Antibody variants against a copper A binding domain protein

The target, from a protein containing a cytochrome oxidase subunit II copper A binding domain: MTSQPTTTPSQNSTSSEIKEFTMTAKKFDFTPSTITVSEGDSVKLTITSEDVTHGFAIDELGIKEDIEPSKPTVVEFVANKKGSFRFYCSNFCGQGHKEMEGQLIVE

The starting antibody Fv: VH: QVQLQESGPGLVKPSQTLSLTCSFSGFSLDFEYTEVGWIRQPSGKGLEWLAHITNEDSKSYNPSLKSRLTISKDTSKNQVSLKITSVTAADTAVYFCAREPRHHGGFESWGQGTLVTVSS VL: DIQMTQSTSSLSASVGDRVTITCRASQSINGVLNWYQQKPGKAVKLLIYWAKTLQSGVPSRFSGSGSGTDYTLTISSLQQEDFATYFCQQGWDAPLTFGQGTKLEIK

The two are predicted to dock like this:
């Protein structure tokens, strides 16, 4: 409770650990399809649809969001674990839907 | 070696719920991406896509029928089920289930279909 | 919804003929177009997916072409077993929709 009264962890003192990305979704692709961050980074990913409602999901992180064409969708998380994690479209948008995937790489 | 077989009641009275089962073999609806869908064909008419379900339990419905449709799966029995509530004569059709595997954009394997007649 | 139109409902031909069946979409479907063969008493058979890709086990006399809104199934030399009804189906957008079918009959 009072074990850290003078300062919060380094992520509160500066914004240098925040990684921001933009991404577009369309039939049937995410651009970019690879996002690379460092372990411990706070990630803010802003996703827009160019056509229809899509989805964005990363099962290992419990992320599942609808990506509507009328407004950007913001996805925020902390990259706590090294590895490569698949992200994919979680809303059926057509028969090419299963091709909409990519990788989150945490180094 | 992929096989699908539909089963249904044959005859259903108006306003009742139509229940259909697709029993399949040669694939699973567990961890490997695959989709099973339902398509129907009224006598002398074209094909109408109704719904599908994926191995990840993602579900999609034809919007014109969405309020009346429920799709579900039982992976331990290799079955997919479709329910259509409040049936009318317009629901009389041959009902097919079909599978779309990961590598395709089409329905690769179909059952032979089961006729359902809605009549008093 | 994307409407699929097969302008010819019935087509007569002889064994050995080159047969062309056309399909038009109400808007661009970007090549996400499948062709199926339906015979009485038999399961529906996928012939072509994504406009041009021949399904495994389908004879090479079948081919697909087209882009945008206009698509064609061609049988280069008609065989006795090819008399059937042929459907196109778009997978670009939900709901998935089919053409009305073209019945290919013996002349």
């Amino acid at each position: 409770m009072t074990s850290q009264p003078t300062t919060t962890p380094s992520q509160n003192s500066t914004s240098s650990e925040i990684k921001e990305f933009t991404m577009t979704a369309k039939k049937f692709d995410f651009t970019p399809s690879t996002i690379t961050v460092s372990e411990g980074d706070s990630v803010k990913l802003t996703i827009t649809s160019e056509d229809v409602t899509h989805g964005f999901a990363i099962d290992e992180l419990g992320i599942k969001e609808d990506i509507e064409p009328s407004k950007p969708t913001v996805v925020e998380f902390v990259a706590n674990k090294k590895g490569s994690f698949r992200f994919y479209c979680s809303n059926f948008c057509g028969q090419g839907h299963k091709e909409m995937e990519g990788q989150l790489i945490v180094e | 070696q992929v096989q699908l077989q539909e089963s249904g009641p044959g005859l259903v009275k108006p306003s009742q719920t139509l229940s259909l089962t697709c029993s399949f073999s040669g694939f699973s609806l567990d961890f490997e991406y695959t989709e099973v869908g339902w398509i129907r064909q009224p006598s002398g008419k074209g094909l109408e896509w109704l719904a599908h379900i994926t191995n990840e339990d993602s579900k999609s419905y034809n919007p014109s029928l969405k309020s009346r449709l429920t799709i579900s799966k039982d992976t331990s029995k290799n079955q997919v089920s479709l329910k259509i509530t409040s049936v009318t004569a317009a629901d009389t059709a041959v009902y097919f289930c079909a599978r779309e595997p990961r590598h395709h954009g089409g329905f690769e394997s179909w059952g032979q279909g089961t006729l359902v007649t809605v009549s008093s | 919804d994307i409407q699929m139109t097969q302008s010819t409902s019935s087509l007569s031909a002889s064994v050995g003929d080159r047969v062309t069946i056309t399909c038009r979409a109400s808007q661009s479907i970007n090549g996400v177009l499948n062709w199926y063969q339906q015979k009485p008493g038999k399961a529906v058979k996928l012939l072509i997916y994504w406009a041009k890709t021949l399904q495994s086990g389908v004879p090479s006399r079948f081919s697909g072409s087209g882009s945008g809104t206009d698509y064609t199934l061609t049988i280069s030399s008609l065989q006795q077993e090819d008399f059937a009804t042929y459907f196109c189906q778009q997978g670009w957008d939900a709901p998935l929709t089919f053409g009305q079918g073209t019945k290919l009959e013996i002349k």

The site is mostly loops. Target Phe92 rests against VH His52 and Ser60 and VL Ala94 and Leu96. Target Gln95 hydrogen-bonds with VH Glu100 and VL Asn34, Gln89 and Gly91, while target Lys27, Arg86 and Lys98 supply positive charge.

Every structure here, and every gain, loss or tie, is a computed estimate rather than a measurement. Antibody residues are marked VH or VL and numbered sequentially along each chain. Each variant is made from the baseline, the best design so far.

With serine in place of VL Gln90, is binding up, down or flat? Down, by prediction. This CDR-L3 glutamine has no steady contact with the target, and the variant cannot be placed reliably, so contacts do not explain the loss.

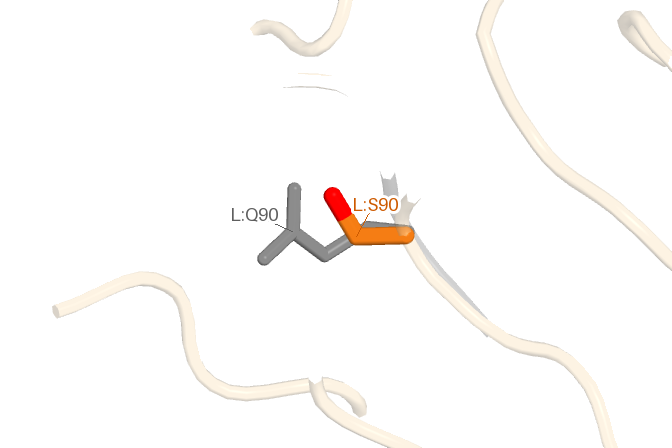
Serine in place of VL Gln90, with the old side chain gray, the new one orange and target residues, blue in other close-ups, too distant to draw. In every panel, a dashed line is a polar contact in that particular model; the text follows the consensus of the predictions, so the two can differ.

Is leucine in place of VL Trp50, with asparagine in place of VL Leu96, harmful or helpful? Harmful, the prediction suggests. Trp50 lies against target Gly96, and Leu96 against target Phe92 and Gln95. The variant has no dependable bound structure. Losing nonpolar surface may be the cause, but neither mutation can be singled out.

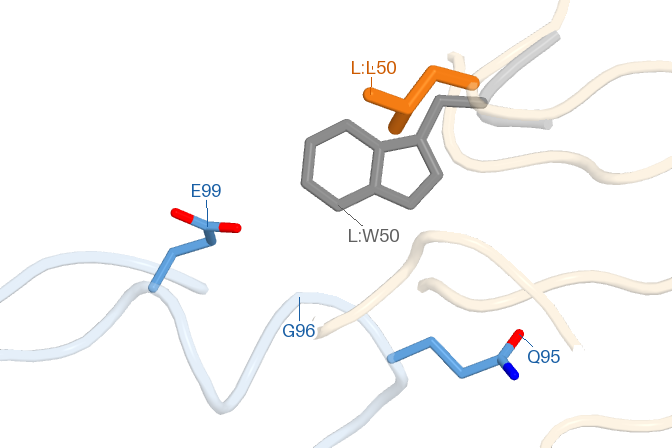
Leucine in place of VL Trp50, near target Gln95, Gly96 and Glu99.

Aspartate in place of VH Glu35, with leucine in place of VH Pro101, makes a better binder: agree or disagree? Disagree; it is predicted to bind worse. Glu35 only grazes target Phe92 and His97, as Pro101 does target Lys98. The new contacts are uncertain, though a shorter acid or an altered CDR-H3 shape could be responsible.

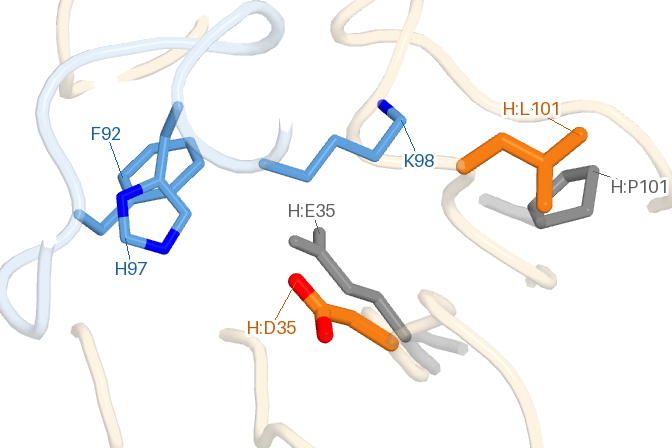
Aspartate in place of VH Glu35 and leucine in place of VH Pro101, near target Phe92, His97 and Lys98.

Does threonine in place of VH Glu35, with aspartate in place of VH Glu56, compromise recognition? Yes, modelled recognition suffers. Glu35 makes only light contact, while Glu56 in CDR-H2 leans on target Tyr88. Aspartate might fall short of that ring, but with paired mutations and no reliable placement, the cause stays open.

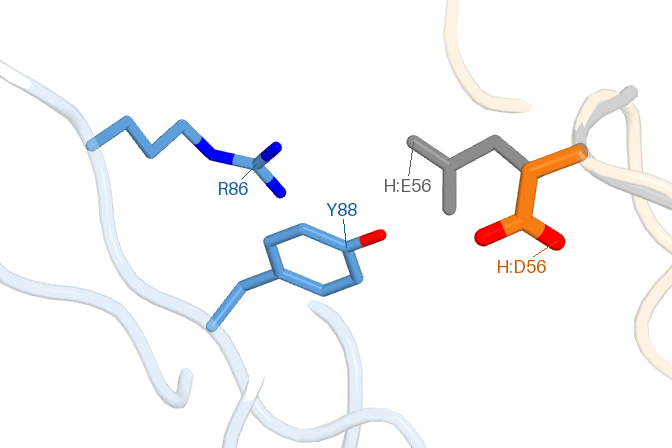
Aspartate in place of VH Glu56, near target Arg86 and Tyr88.

Should I prioritize lysine in place of VH Tyr33, with alanine in place of VH Ser60? Yes; predicted binding rises sharply, and this becomes the baseline. Tyr33 in CDR-H1 skims target Lys98, whereas lysine lies against target Arg86 despite their like charges. Alanine keeps serine's contact with target Phe92, and VH Ser58 gains a hydrogen bond to the backbone of target Ser90. A methyl group may suit the phenyl ring better than a hydroxyl does, but the credit belongs to the pair.

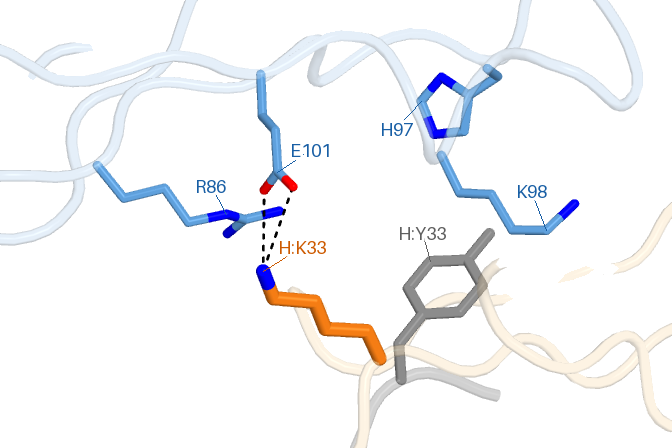
Lysine in place of VH Tyr33, near target Arg86, His97, Lys98 and Glu101.

What is the verdict on glutamate in place of VH Arg102, with aspartate in place of VL Asn30: tighter, looser or the same? Tighter, as computed, and both are carried forward. Arg102 in CDR-H3 hydrogen-bonds to the backbone of target Lys98 but sits near the positive target Arg86. Glutamate merely brushes Lys98, and VL position 30 has no steady contact before or after. Added negative charge plausibly suits this basic site, though each mutation's share is unknown.

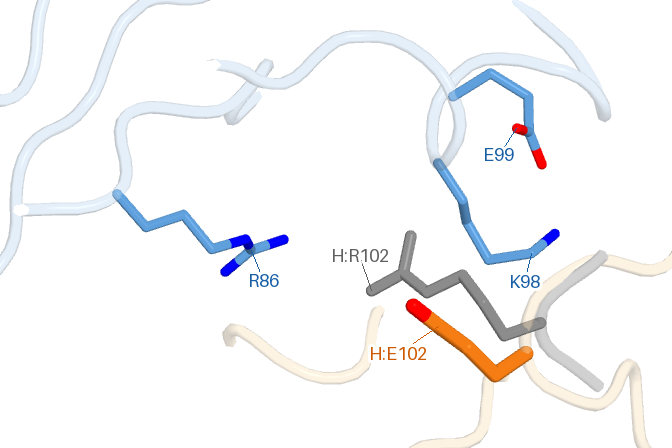
Glutamate in place of VH Arg102, near target Arg86, Lys98 and Glu99.

Up, down or flat: where does binding go with phenylalanine in place of VH His52? About flat in the model, so the baseline keeps histidine. Either ring meets target Phe92, which may explain the tie. Elsewhere, salt bridges are traded: target Lys98, for instance, switches from VH Glu100 to VH Glu35.

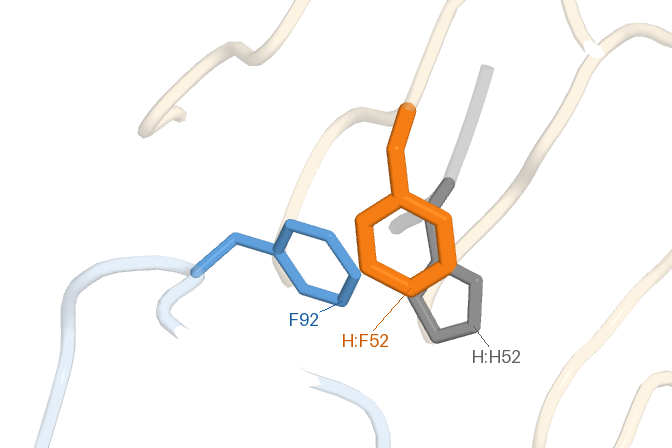
Phenylalanine in place of VH His52, beside target Phe92.

Is leucine in place of VH Gly106 harmful or helpful? Very harmful, by prediction. This CDR-H3 glycine just reaches target Gln95, and the variant finds no convincing fit. The loop may lack room for a side chain here, or need a backbone shape that glycine allows.

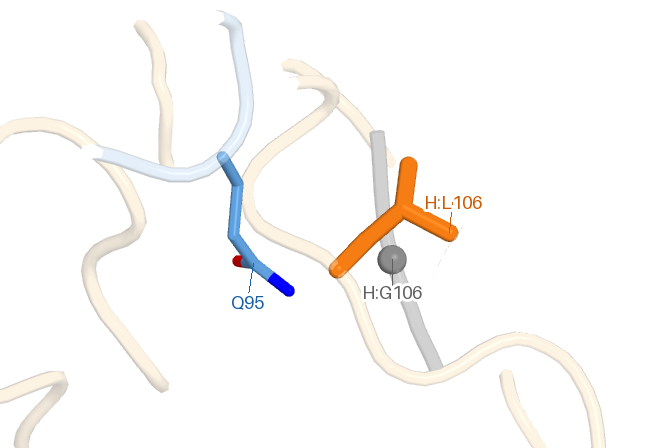
Leucine in place of VH Gly106, near target Gln95.

Tryptophan in place of VH His104 improves on the baseline: agree or disagree? Disagree; expected binding is far worse. His104 in CDR-H3 makes a backbone hydrogen bond with target Lys98. The variant's contacts cannot be trusted, but the larger ring may keep the loop from settling against the target.

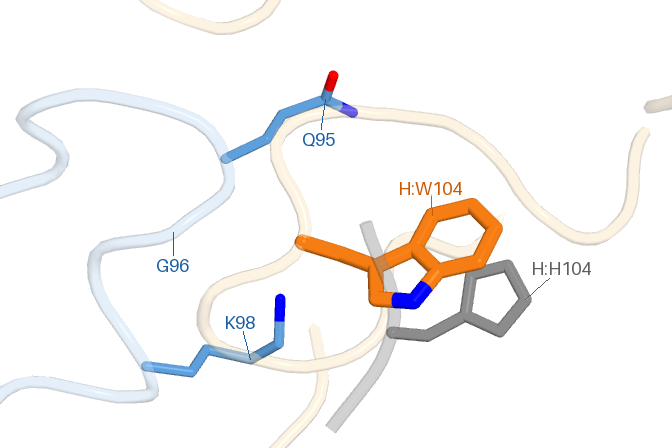
Tryptophan in place of VH His104, near target Gln95, Gly96 and Lys98.

Does proline in place of VL Leu96 compromise recognition? Yes, predicted binding falls. Proline still touches target Phe92 and Gln95, but VH contacts rearrange. VH Thr54 leaves target His97, and VH Ser58 and His104 lose their hydrogen bonds. New salt bridges, from VH Lys33 to target Glu101 and VH Glu35 to target Lys98, apparently do not compensate.

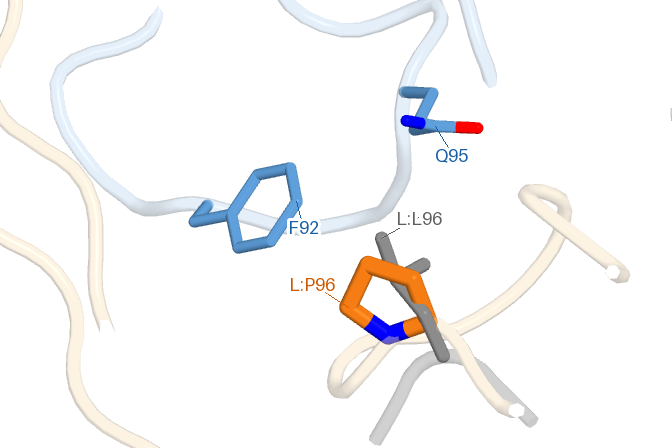
Proline in place of VL Leu96, beside target Phe92 and Gln95.

Should I prioritize tyrosine in place of VH His52, with tryptophan in place of VL Leu96? No; computed binding drops steeply. Both positions still meet target Phe92, but tryptophan contacts target Gly94 instead of Gln95. Some contacts form elsewhere, while VH Thr54, Glu56 and Ser58 lose theirs with target His97, Arg86 and Ser90, respectively. Together, the larger rings may crowd Phe92 and displace CDR-H2.

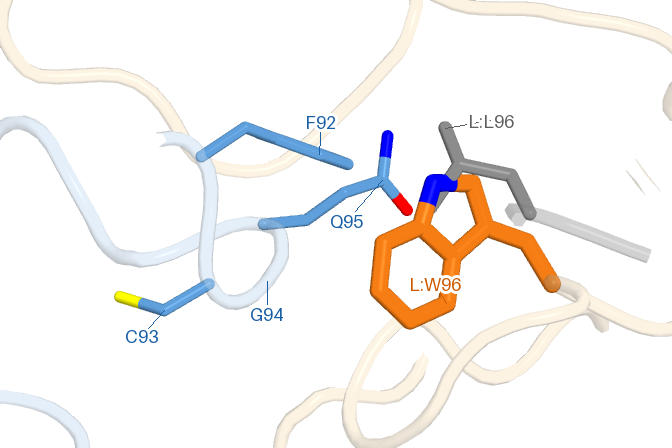
Tryptophan in place of VL Leu96, near target Phe92, Cys93, Gly94 and Gln95.

Is binding tighter, looser or the same with phenylalanine in place of VH Lys33 and serine in place of VH Gly105? Looser, in the model. Phenylalanine rests on target Arg86 without lysine's like charge, and serine makes fuller contact with target Gln95 than glycine does. However, VH Thr54 parts from target His97 and VH His104 loses its bond to target Lys98, which may outweigh those local gains.

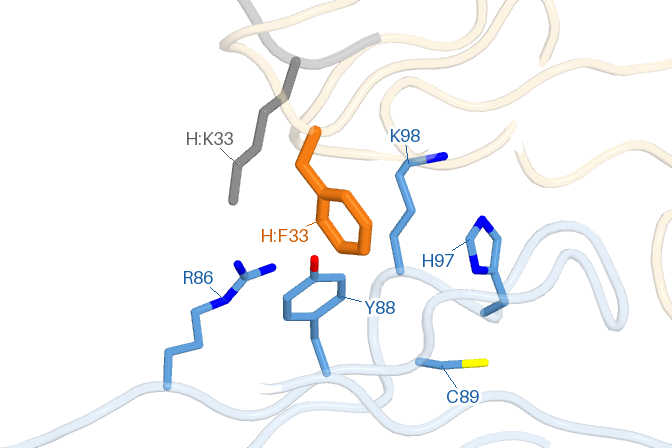
Phenylalanine in place of VH Lys33, near target Arg86, Tyr88, His97 and Lys98.

With arginine in place of VL Leu96, is binding up, down or flat? Far down, by prediction. Leucine offers target Phe92 and Gln95 a compact, nonpolar surface. Arginine yields no reliable complex, probably because a long, charged side chain is costly to bury there.

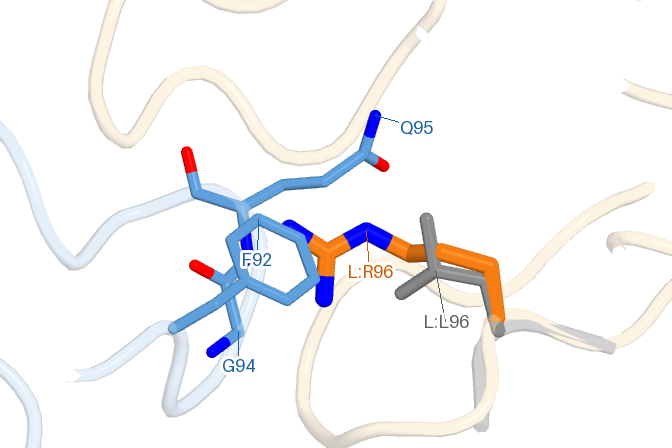
Arginine in place of VL Leu96, near target Phe92, Gly94 and Gln95.

Is arginine in place of VH Thr54, with glutamine in place of VH Gly105, harmful or helpful? Severely harmful, as modelled. Thr54 sits against target His97, and Gly105 lightly touches target Gln95. How the variant would bind is unclear. Both mutations add bulk and arginine brings positive charge to a basic site, so either could be responsible.

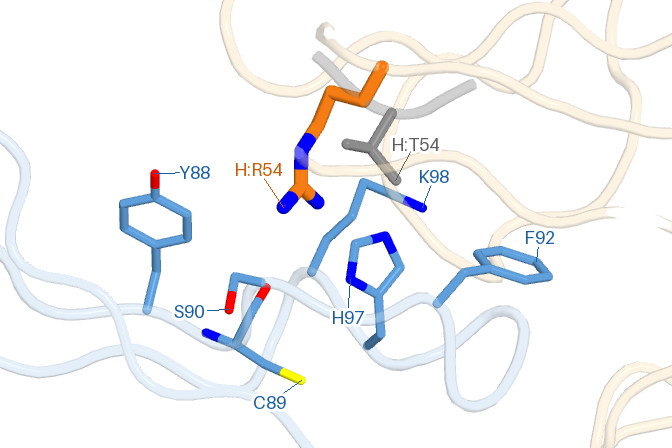
Arginine in place of VH Thr54, near target Tyr88, Phe92, His97 and Lys98.

Alanine in place of VH Ser58 gives a better binder than the baseline: agree or disagree? Agree; predicted binding improves, and the mutation is kept. This CDR-H2 serine hydrogen-bonds to the backbone of target Ser90, whereas alanine only grazes target Ser90 and Asn91. Those contacts do not explain the gain; perhaps the bond fails to repay the cost of taking a hydroxyl out of water.

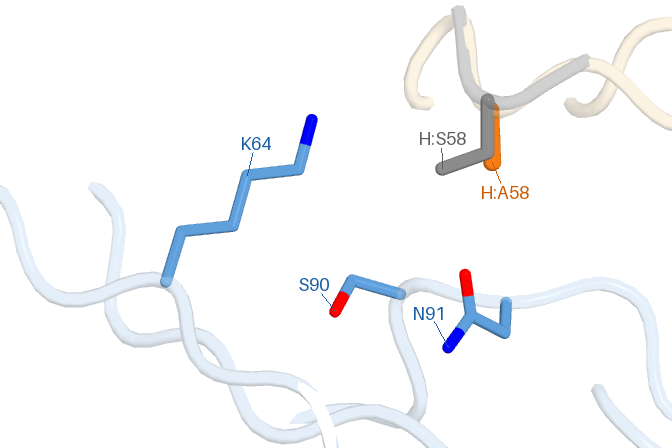
Alanine in place of VH Ser58, near target Lys64, Ser90 and Asn91.

The best design overall carries VH Lys33, Ala58, Ala60 and Glu102 with VL Asp30, and is predicted to bind far better than the start, through a confidently modelled interface: VH: QVQLQESGPGLVKPSQTLSLTCSFSGFSLDFEKTEVGWIRQPSGKGLEWLAHITNEDAKAYNPSLKSRLTISKDTSKNQVSLKITSVTAADTAVYFCAREPEHHGGFESWGQGTLVTVSS VL: DIQMTQSTSSLSASVGDRVTITCRASQSIDGVLNWYQQKPGKAVKLLIYWAKTLQSGVPSRFSGSGSGTDYTLTISSLQQEDFATYFCQQGWDAPLTFGQGTKLEIK

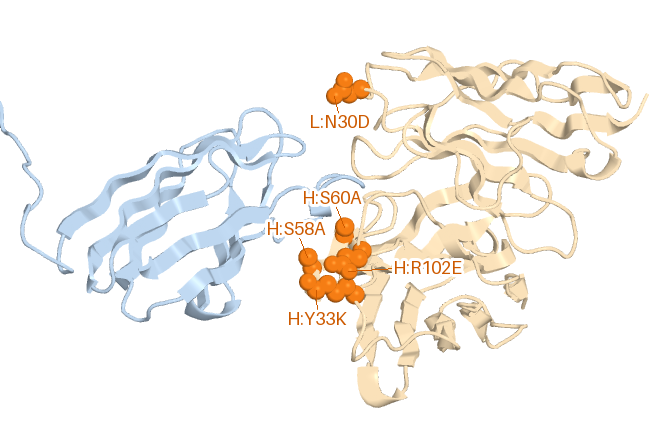
The whole final complex, with the target pale blue, the antibody pale orange and side chains that differ from the start as orange spheres.

What does this target want from a binder? The predictions favor a snug, largely nonpolar pocket for target Phe92, built from VH Trp49, His52, Thr54 and Ala60 and VL Ala94 and Leu96. VH position 52 accepts phenylalanine too, and VH position 58 prefers alanine to serine. For target Gln95, the favored design keeps polar partners: VH Glu100, VL Asn34 and Gln89, and the VL Gly91 backbone.

Around that core, acids meet the target's bases, pairing VH Glu56 with Arg86, VH Glu100 with Lys98 and VL Asp93 with Lys27. VL Trp50 covers target Gly96, and VL Trp92 covers target Lys27 and Phe28.

The predictions argue against proline or arginine at VL position 96, serine at VL position 90, and added bulk at VH His104 or Gly106. Paired mutations suggest, less firmly, keeping VH Glu35 and Gly105 as well.